# Side-chain substitutions in a minibinder against a WYL domain-containing protein

The target was a WYL domain-containing protein from Oscillatoriales.

Target sequence: MFNEKTIEKIRASIFIALGDKDFFTRSQLLEALNRTGLKISSSQFTRDVELLSQCNIKGFTHFKYDKGYDRKSCEAMIAYRSLATSRGRAQAVYHLNTIIDLLEDNDNEQRSDYTTIECEATTVC

Starting binder sequence: NKSSMNFEYAYEKVEEMAKKYMKKKGIKGKPSTRVMAKGVEKILELREQGDENYLEDAEKYVKELLKNQ

The two are predicted to dock like this:
């Protein structure tokens, strides 16, 4: 269902769409989806935002009056569109929080624990 | 649909290109997310530009990415 290959494809889509940028307006995110081949209409984008808002999707925050989307929200949207395109909307929504968790776990595995060691070096704690 | 098939096809082709080169060079593991993403992006670009040799051109690009990895 959501195997390692699925996670790898979503990571690739996120990389293509977002690069190093941490904040996107609605127009910028629509353009980013186009760069990954996940192009959708403006009306579909609105419906997707409403759906993800209603489904308690981890890290998904939409700002009222179309002010924009932080990186976590953009990642959730890209993952959702990737899954919805390949598996259908119901399956995409059902699995999305698990996929988000897996994306976060892989990010942690790719980083050293360098910062953790520095935090533990304090004698006050 | 057509956009989904283009991404999936491109991903499969980049994976084949990268694994082939890595096996030839004795590099173990999987192609990085960066290599896969940049390779797919290149294929999508070349197809949009109408490059008849987009797979050959993309393979040259993927090899360059792996050489600099």
């Amino acid at each position: 269902m959501f195997n390692e290959k699925t996670i790898e494809k979503i990571r690739a889509s996120i990389f293509i769409a977002l690069g190093d940028k941490d904040f996107f307006t609605r127009s910028q995110l629509l353009e980013a989806l186009n760069r990954t081949g996940l192009k959708i209409s403006s009306s579909q984008f609105t419906r997707d935002v409403e759906l993800l808002s209603q489904c308690n999707i981890k890290g998904f925050t939409h700002f009222k009056y179309d002010k924009g989307y932080d990186r976590k929200s953009c990642e959730a949207m890209i993952a959702y569109r990737s899954l919805a395109t390949s598996r259908g909307r119901a399956q995409a929504v059902y699995h999305l929080n698990t996929i988000i968790d897996l994306l976060e776990d892989n990010d942690n595995e790719q980083r050293s624990d360098y910062t953790t060691i520095e935090c533990e070096a304090t004698t006050v704690c | 649909n057509k956009s989904s098939m283009n991404f999936e096809y491109a991903y499969e082709k980049v994976e084949e290109m990268a694994k082939k080169y890595m096996k030839k060079k004795g590099i173990k593991g999987k192609p990085s997310t960066r290599v896969m993403a940049k390779g797919v992006e290149k294929i999508l670009e070349l197809r949009e530009q109408g490059d008849e040799n987009y797979l050959e051109d993309a393979e040259k690009y993927v090899k360059e990415l792996l050489k600099n990895q």

All structures and outcomes here were computed, so each verdict reflects a predicted interface score and not a measured affinity.

## Mutant 1: Glu41Asn

Glu41Asn ranked worse than the starting design, which stayed on as the template, meaning the best design so far. In the binder's second helix, Glu41 had rested against target Ile16. Asparagine is shorter and uncharged and may have covered that hydrophobic residue less well, but the mutant could not be placed reliably on the target.

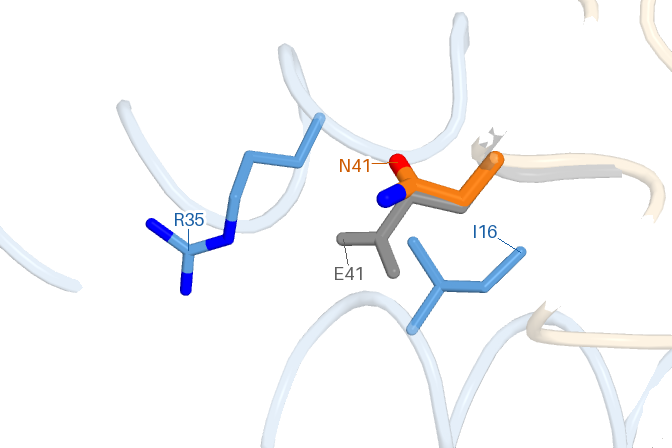
Glu41Asn is laid onto the earlier design's pose, with the old side chain in gray, the new one in orange and target Ile16 and Arg35 in blue. These views use one predicted model apiece and draw its polar contacts as dashes; a bond that most other predictions lack is treated as absent in the text.

## Mutant 2: Tyr11Trp

Tyr11Trp, in the first helix, was predicted to be neutral and was not kept. Tyrosine had touched target Lys9 and Ala12, and the larger ring also reached target Glu8. Elsewhere, binder Thr33 traded target Arg11 for packing and a hydrogen bond with target Glu8, binder Leu44 met target Thr36, and binder Arg34 left target Phe15. These gains and losses may have cancelled out.

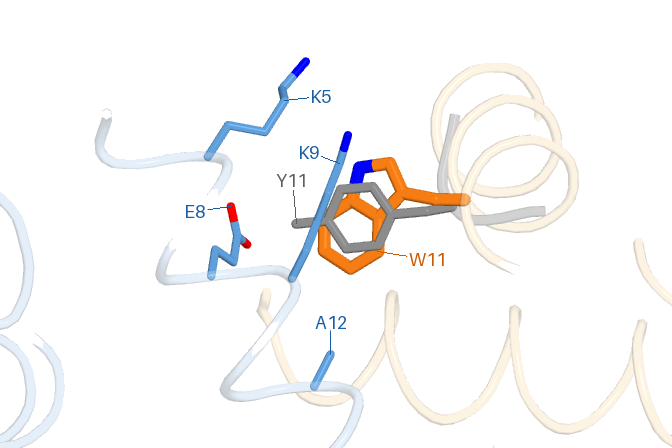
Tyr11Trp is shown with target Lys5, Glu8, Lys9 and Ala12.

## Mutant 3: Glu8Asp

Glu8Asp, in the binder's first helix, was superior by the score and became the template. Glutamate had both lain against target Lys9 and formed a salt bridge with it, whereas aspartate kept only the bridge. The pose shifted, and binder Tyr11 gained contact with target Lys5. An acid shorter by one methylene may have let the helix settle more favorably while preserving the charge pair.

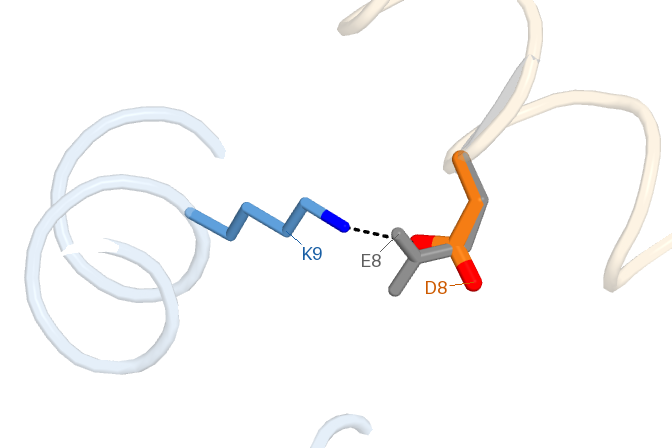
Glu8Asp appears beside target Lys9, with the old binder laid onto the new pose.

## Mutant 4: Glu15Ile and Ile27Leu

Together, Glu15Ile and Ile27Leu were predicted to diminish binding sharply, and both were dropped. Glu15, in the binder's first helix, had formed a salt bridge with target Lys5 while sitting near the like-charged target Glu8. Binder Ile27, in a loop, had no consistent target contact. The mutant gave no dependable pose. Losing the bridge was a plausible cause, though the loop substitution could also have contributed.

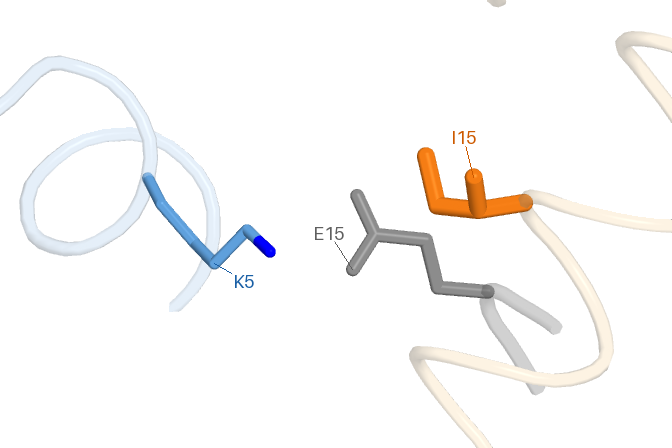
Glu15Ile is shown next to target Lys5.

## Mutant 5: Phe7Trp and Glu15Tyr

The mutant combining Phe7Trp and Glu15Tyr ranked far worse than the template. Binder Phe7, in the first helix, had lain against target Lys9 and Ser13, where tryptophan may have been too bulky. Tyrosine, meanwhile, lacked the charge that had paired binder Glu15 with target Lys5. The new complex was uncertain, and the two effects could not be separated.

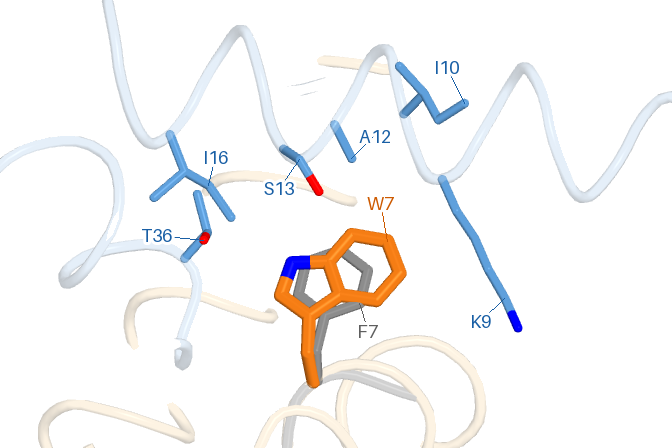
Phe7Trp is laid onto the earlier design's pose among target Lys9, Ile10, Ala12, Ser13, Ile16 and Thr36.

## Mutant 6: Thr33Asp

Thr33Asp was predicted to be strongly deleterious and was discarded. From the second helix, threonine had packed against target Arg11 and Phe15, while the aspartate mutant had no well-defined placement. An acid might seem a natural partner for arginine, but the target's Phe15 ring and acidic Glu8 were also nearby, probably making this a poor site for a negative charge.

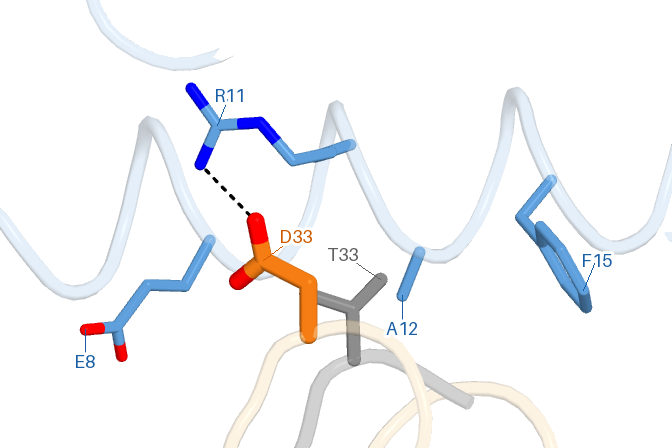
Thr33Asp is shown with target Glu8, Arg11, Ala12 and Phe15.

## Mutant 7: Ala37Gly and Leu44Ile

Ala37Gly with Leu44Ile, both in the second helix, was far inferior by the score. Binder Ala37 had nestled against target Ala12 and Phe15, while binder Leu44 only grazed target Arg35, Thr36 and Gly37. No trustworthy pose emerged for the mutant. Glycine removes a packing methyl group, and both new residues favor helices less than those they replaced, so either could have hurt.

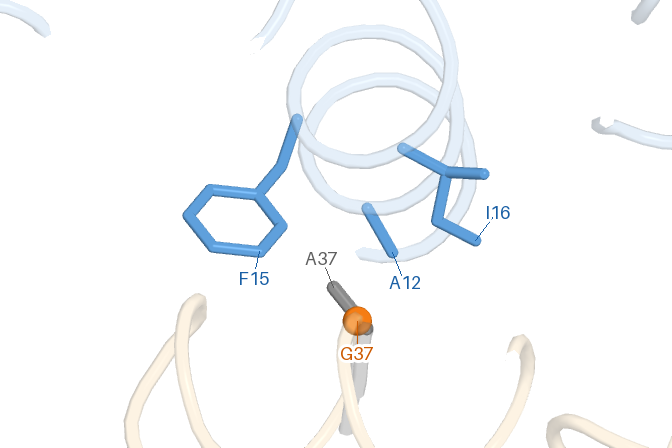
Ala37Gly appears with target Ala12, Phe15 and Ile16.

## Mutant 8: Tyr11Phe and Tyr61Ile

Tyr11Phe and Tyr61Ile were jointly predicted to boost binding, and both entered the template. The pose shifted, although phenylalanine touched target Lys5, Glu8, Lys9 and Ala12 just as tyrosine had. Binder position 61, in the third helix, made no lasting target contact before or after. A ring without a hydroxyl may have suited the carbon portions of those target side chains, but the contacts did not reveal which substitution mattered.

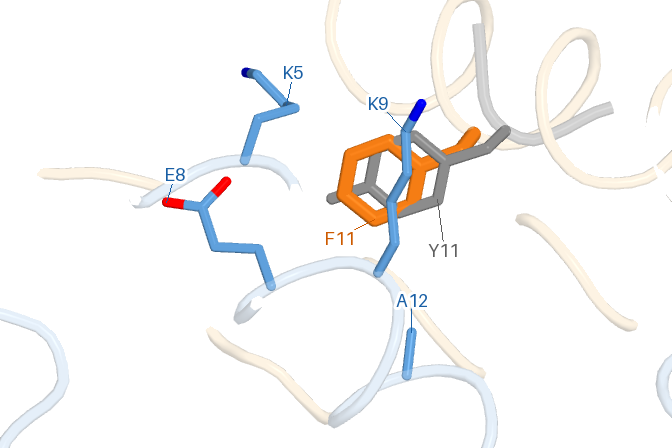
Tyr11Phe is shown among target Lys5, Glu8, Lys9 and Ala12.

## Mutant 9: Phe11Arg

Phe11Arg ranked far worse, so phenylalanine stayed. Its ring had covered target Lys5, Glu8, Lys9 and Ala12, whereas the arginine mutant could not be positioned with confidence. Although arginine could in principle pair with the glutamate, replacing a hydrophobic ring with a positive charge near the lysines probably cost more than it offered.

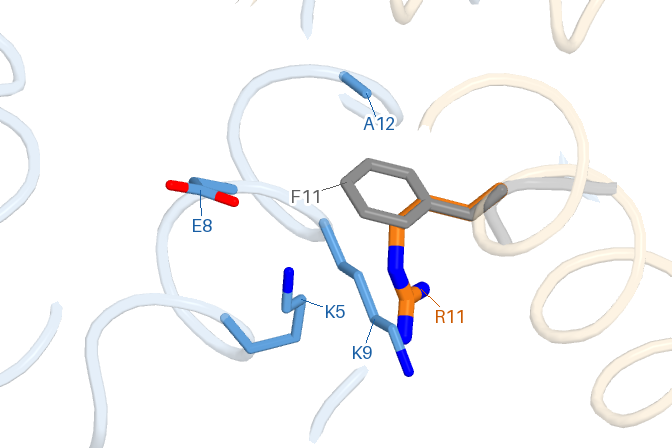
Phe11Arg is laid onto the earlier design's pose beside target Lys5, Glu8, Lys9 and Ala12.

## Mutant 10: Asp8Glu and Ile43Phe

Combining Asp8Glu with Ile43Phe was predicted to be highly deleterious, and neither was retained. Either acid at binder position 8 formed a salt bridge with target Lys9, and neither residue at position 43, in the second helix, steadily touched the target. The contacts therefore did not explain the drop. Restoring glutamate reversed an earlier favorable substitution, and phenylalanine may have crowded the binder's own fold.

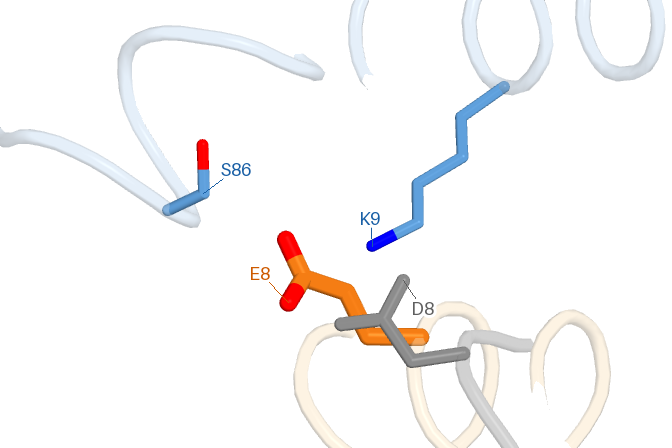
Asp8Glu is shown with target Lys9 and Ser86.

## Mutant 11: Ala37Gly and Leu44Ile

Ala37Gly and Leu44Ile, now made on the template carrying Phe11 and Ile61, ranked worse and were set aside. Alanine had packed against target Ala12 and Phe15, but glycine merely brushed those residues and target Ile16. At binder position 44, both side chains just skimmed target Arg35. That pattern pointed toward the missing methyl group, although neither substitution was tested alone.

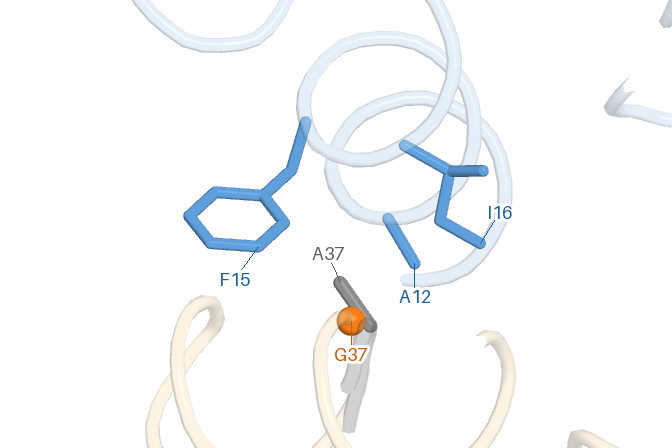
Ala37Gly is shown opposite target Ala12, Phe15 and Ile16.

## Mutant 12: Ser3Ile and Lys30Arg

With Ser3Ile and Lys30Arg, the score was essentially unchanged, and the template stood. In the first helix, isoleucine touched target Gly37 more lightly than serine had. In the binder's loop, Lys30 had formed salt bridges with target Glu4 and Glu8, whereas arginine bridged only to Glu8 and also leaned against it. The added packing may have offset the losses.

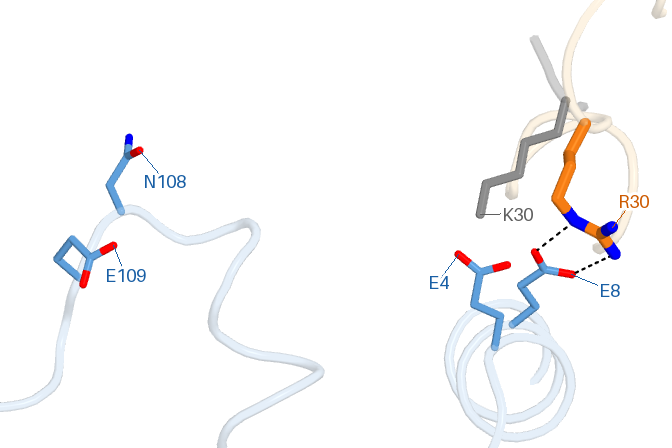
Lys30Arg appears with target Glu4, Glu8, Asn108 and Glu109.

## Mutant 13: Ser3Ala

Ser3Ala was predicted to be neutral and was not carried forward. Alanine sat against target Gly37 just as serine had, suggesting that the hydroxyl contributed little at this end of the binder's first helix.

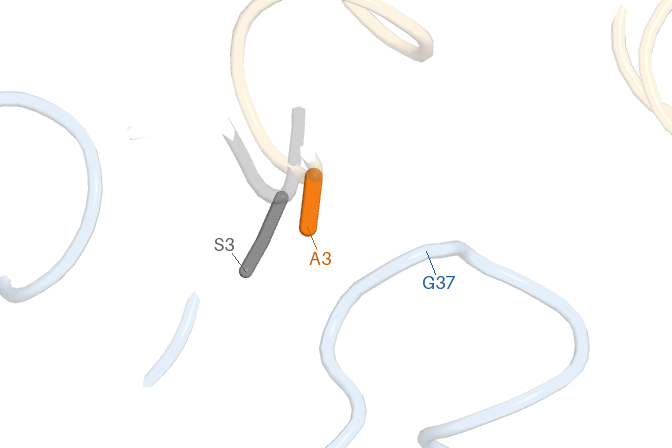
Ser3Ala is shown beside target Gly37.

## Mutant 14: Leu44Met

Leu44Met was predicted to be beneficial and joined the template. Leucine had made only glancing contact with target Arg35, whereas methionine settled against target Thr36. Its longer, unbranched and more flexible side chain probably reached from the second helix to a surface that leucine did not consistently cover.

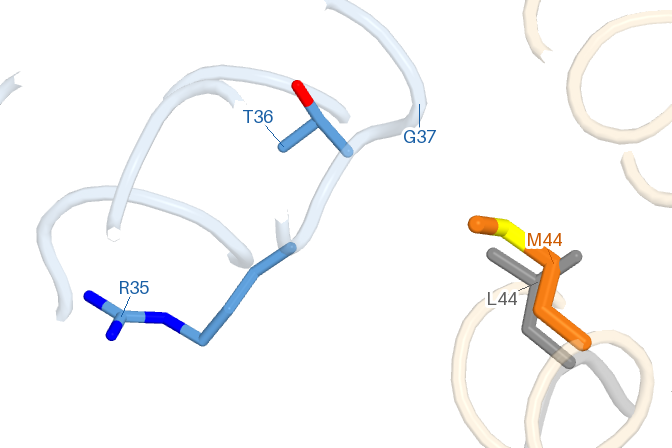
Leu44Met is shown with target Arg35, Thr36 and Gly37.

## Mutant 15: Ala37Ile

Ala37Ile was far inferior to the template by the score. Alanine had fitted against target Ala12, Phe15 and Ile16, and with isoleucine the binder's placement became uncertain. The patch was hydrophobic, but it apparently left too little room for a larger, branched side chain.

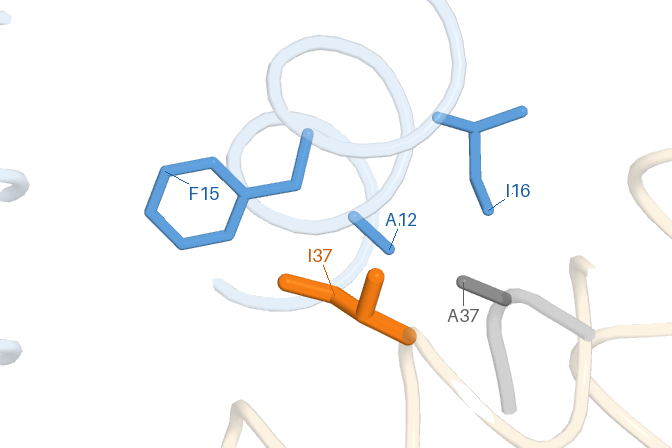
Ala37Ile appears among target Ala12, Phe15 and Ile16.

## Mutant 16: Val40Thr

Val40Thr ranked about level with the template, which kept its valine. Both side chains met target Ile16 from the second helix, although binder Met44 lost its contact with target Thr36 in the mutant. Threonine has nearly the shape of valine, which may explain why its hydroxyl was tolerated.

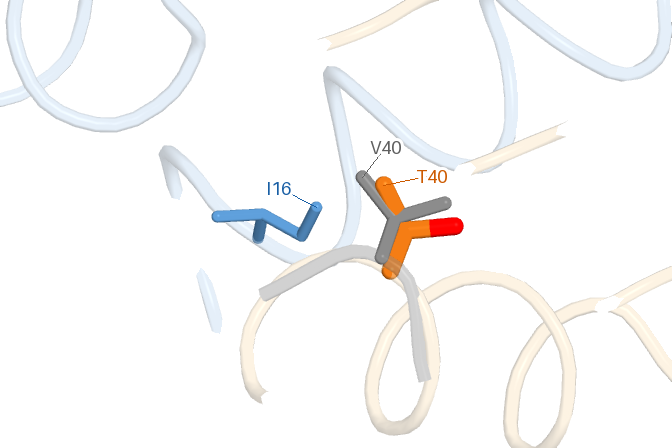
Val40Thr is shown next to target Ile16.

## Mutant 17: Ala37Phe

Ala37Phe was predicted to diminish binding greatly and was not adopted. Alanine's close fit with target Ala12, Phe15 and Ile16 gave way to a complex with no reliable arrangement. As with isoleucine, the likely problem was bulk that held the binder's helix away from the target.

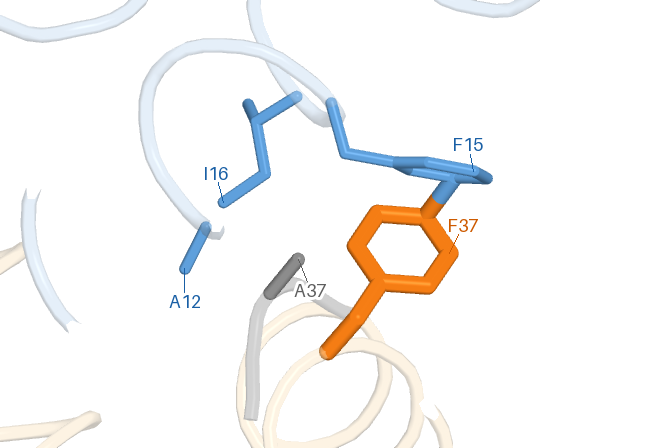
Ala37Phe is shown with target Ala12, Phe15 and Ile16.

## The final design

The best design overall was mutant 14, which carried Glu8Asp, Tyr11Phe, Leu44Met and Tyr61Ile. It ranked far better than the start, and its interface was predicted with confidence.

Final binder sequence: NKSSMNFDYAFEKVEEMAKKYMKKKGIKGKPSTRVMAKGVEKIMELREQGDENYLEDAEKIVKELLKNQ

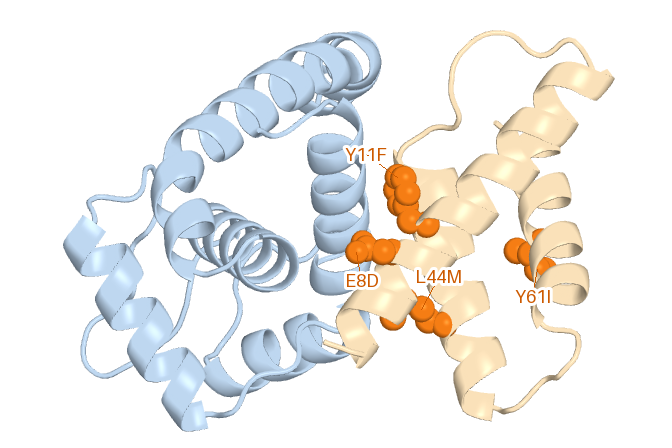
The whole final complex shows the target in pale blue and the binder in pale orange, with side chains that differ from the start as orange spheres.

## What this target wants from a binder

The predictions favored a close fit between the binder's second helix and the hydrophobic patch of target Ala12, Phe15 and Ile16. Alanine suited binder position 37: larger residues ranked far worse, and glycine lost ground both times it accompanied Leu44Ile. Nearby on the binder, Thr33 was preferred to aspartate and Glu41 to asparagine, position 40 accepted valine or threonine, and Met44 extended the packing to target Thr36.

On the first helix, the predictions favored an aromatic ring at position 11, lying across target Glu8, Lys9 and Ala12, with binder Phe7 against target Lys9 and Ser13. Complementary charges surrounded this packing: binder Asp8 paired with target Lys9, binder Glu15 with target Lys5, and the binder's loop residue Lys30 with target Glu4 and Glu8. The case for binder Phe7 and Glu15 rested on double mutants, while position 3 appeared permissive.

By these predictions, the things to avoid were bulk at binder position 37, a positive charge at 11, a negative charge at 33 and, probably, the loss of the acid at 15.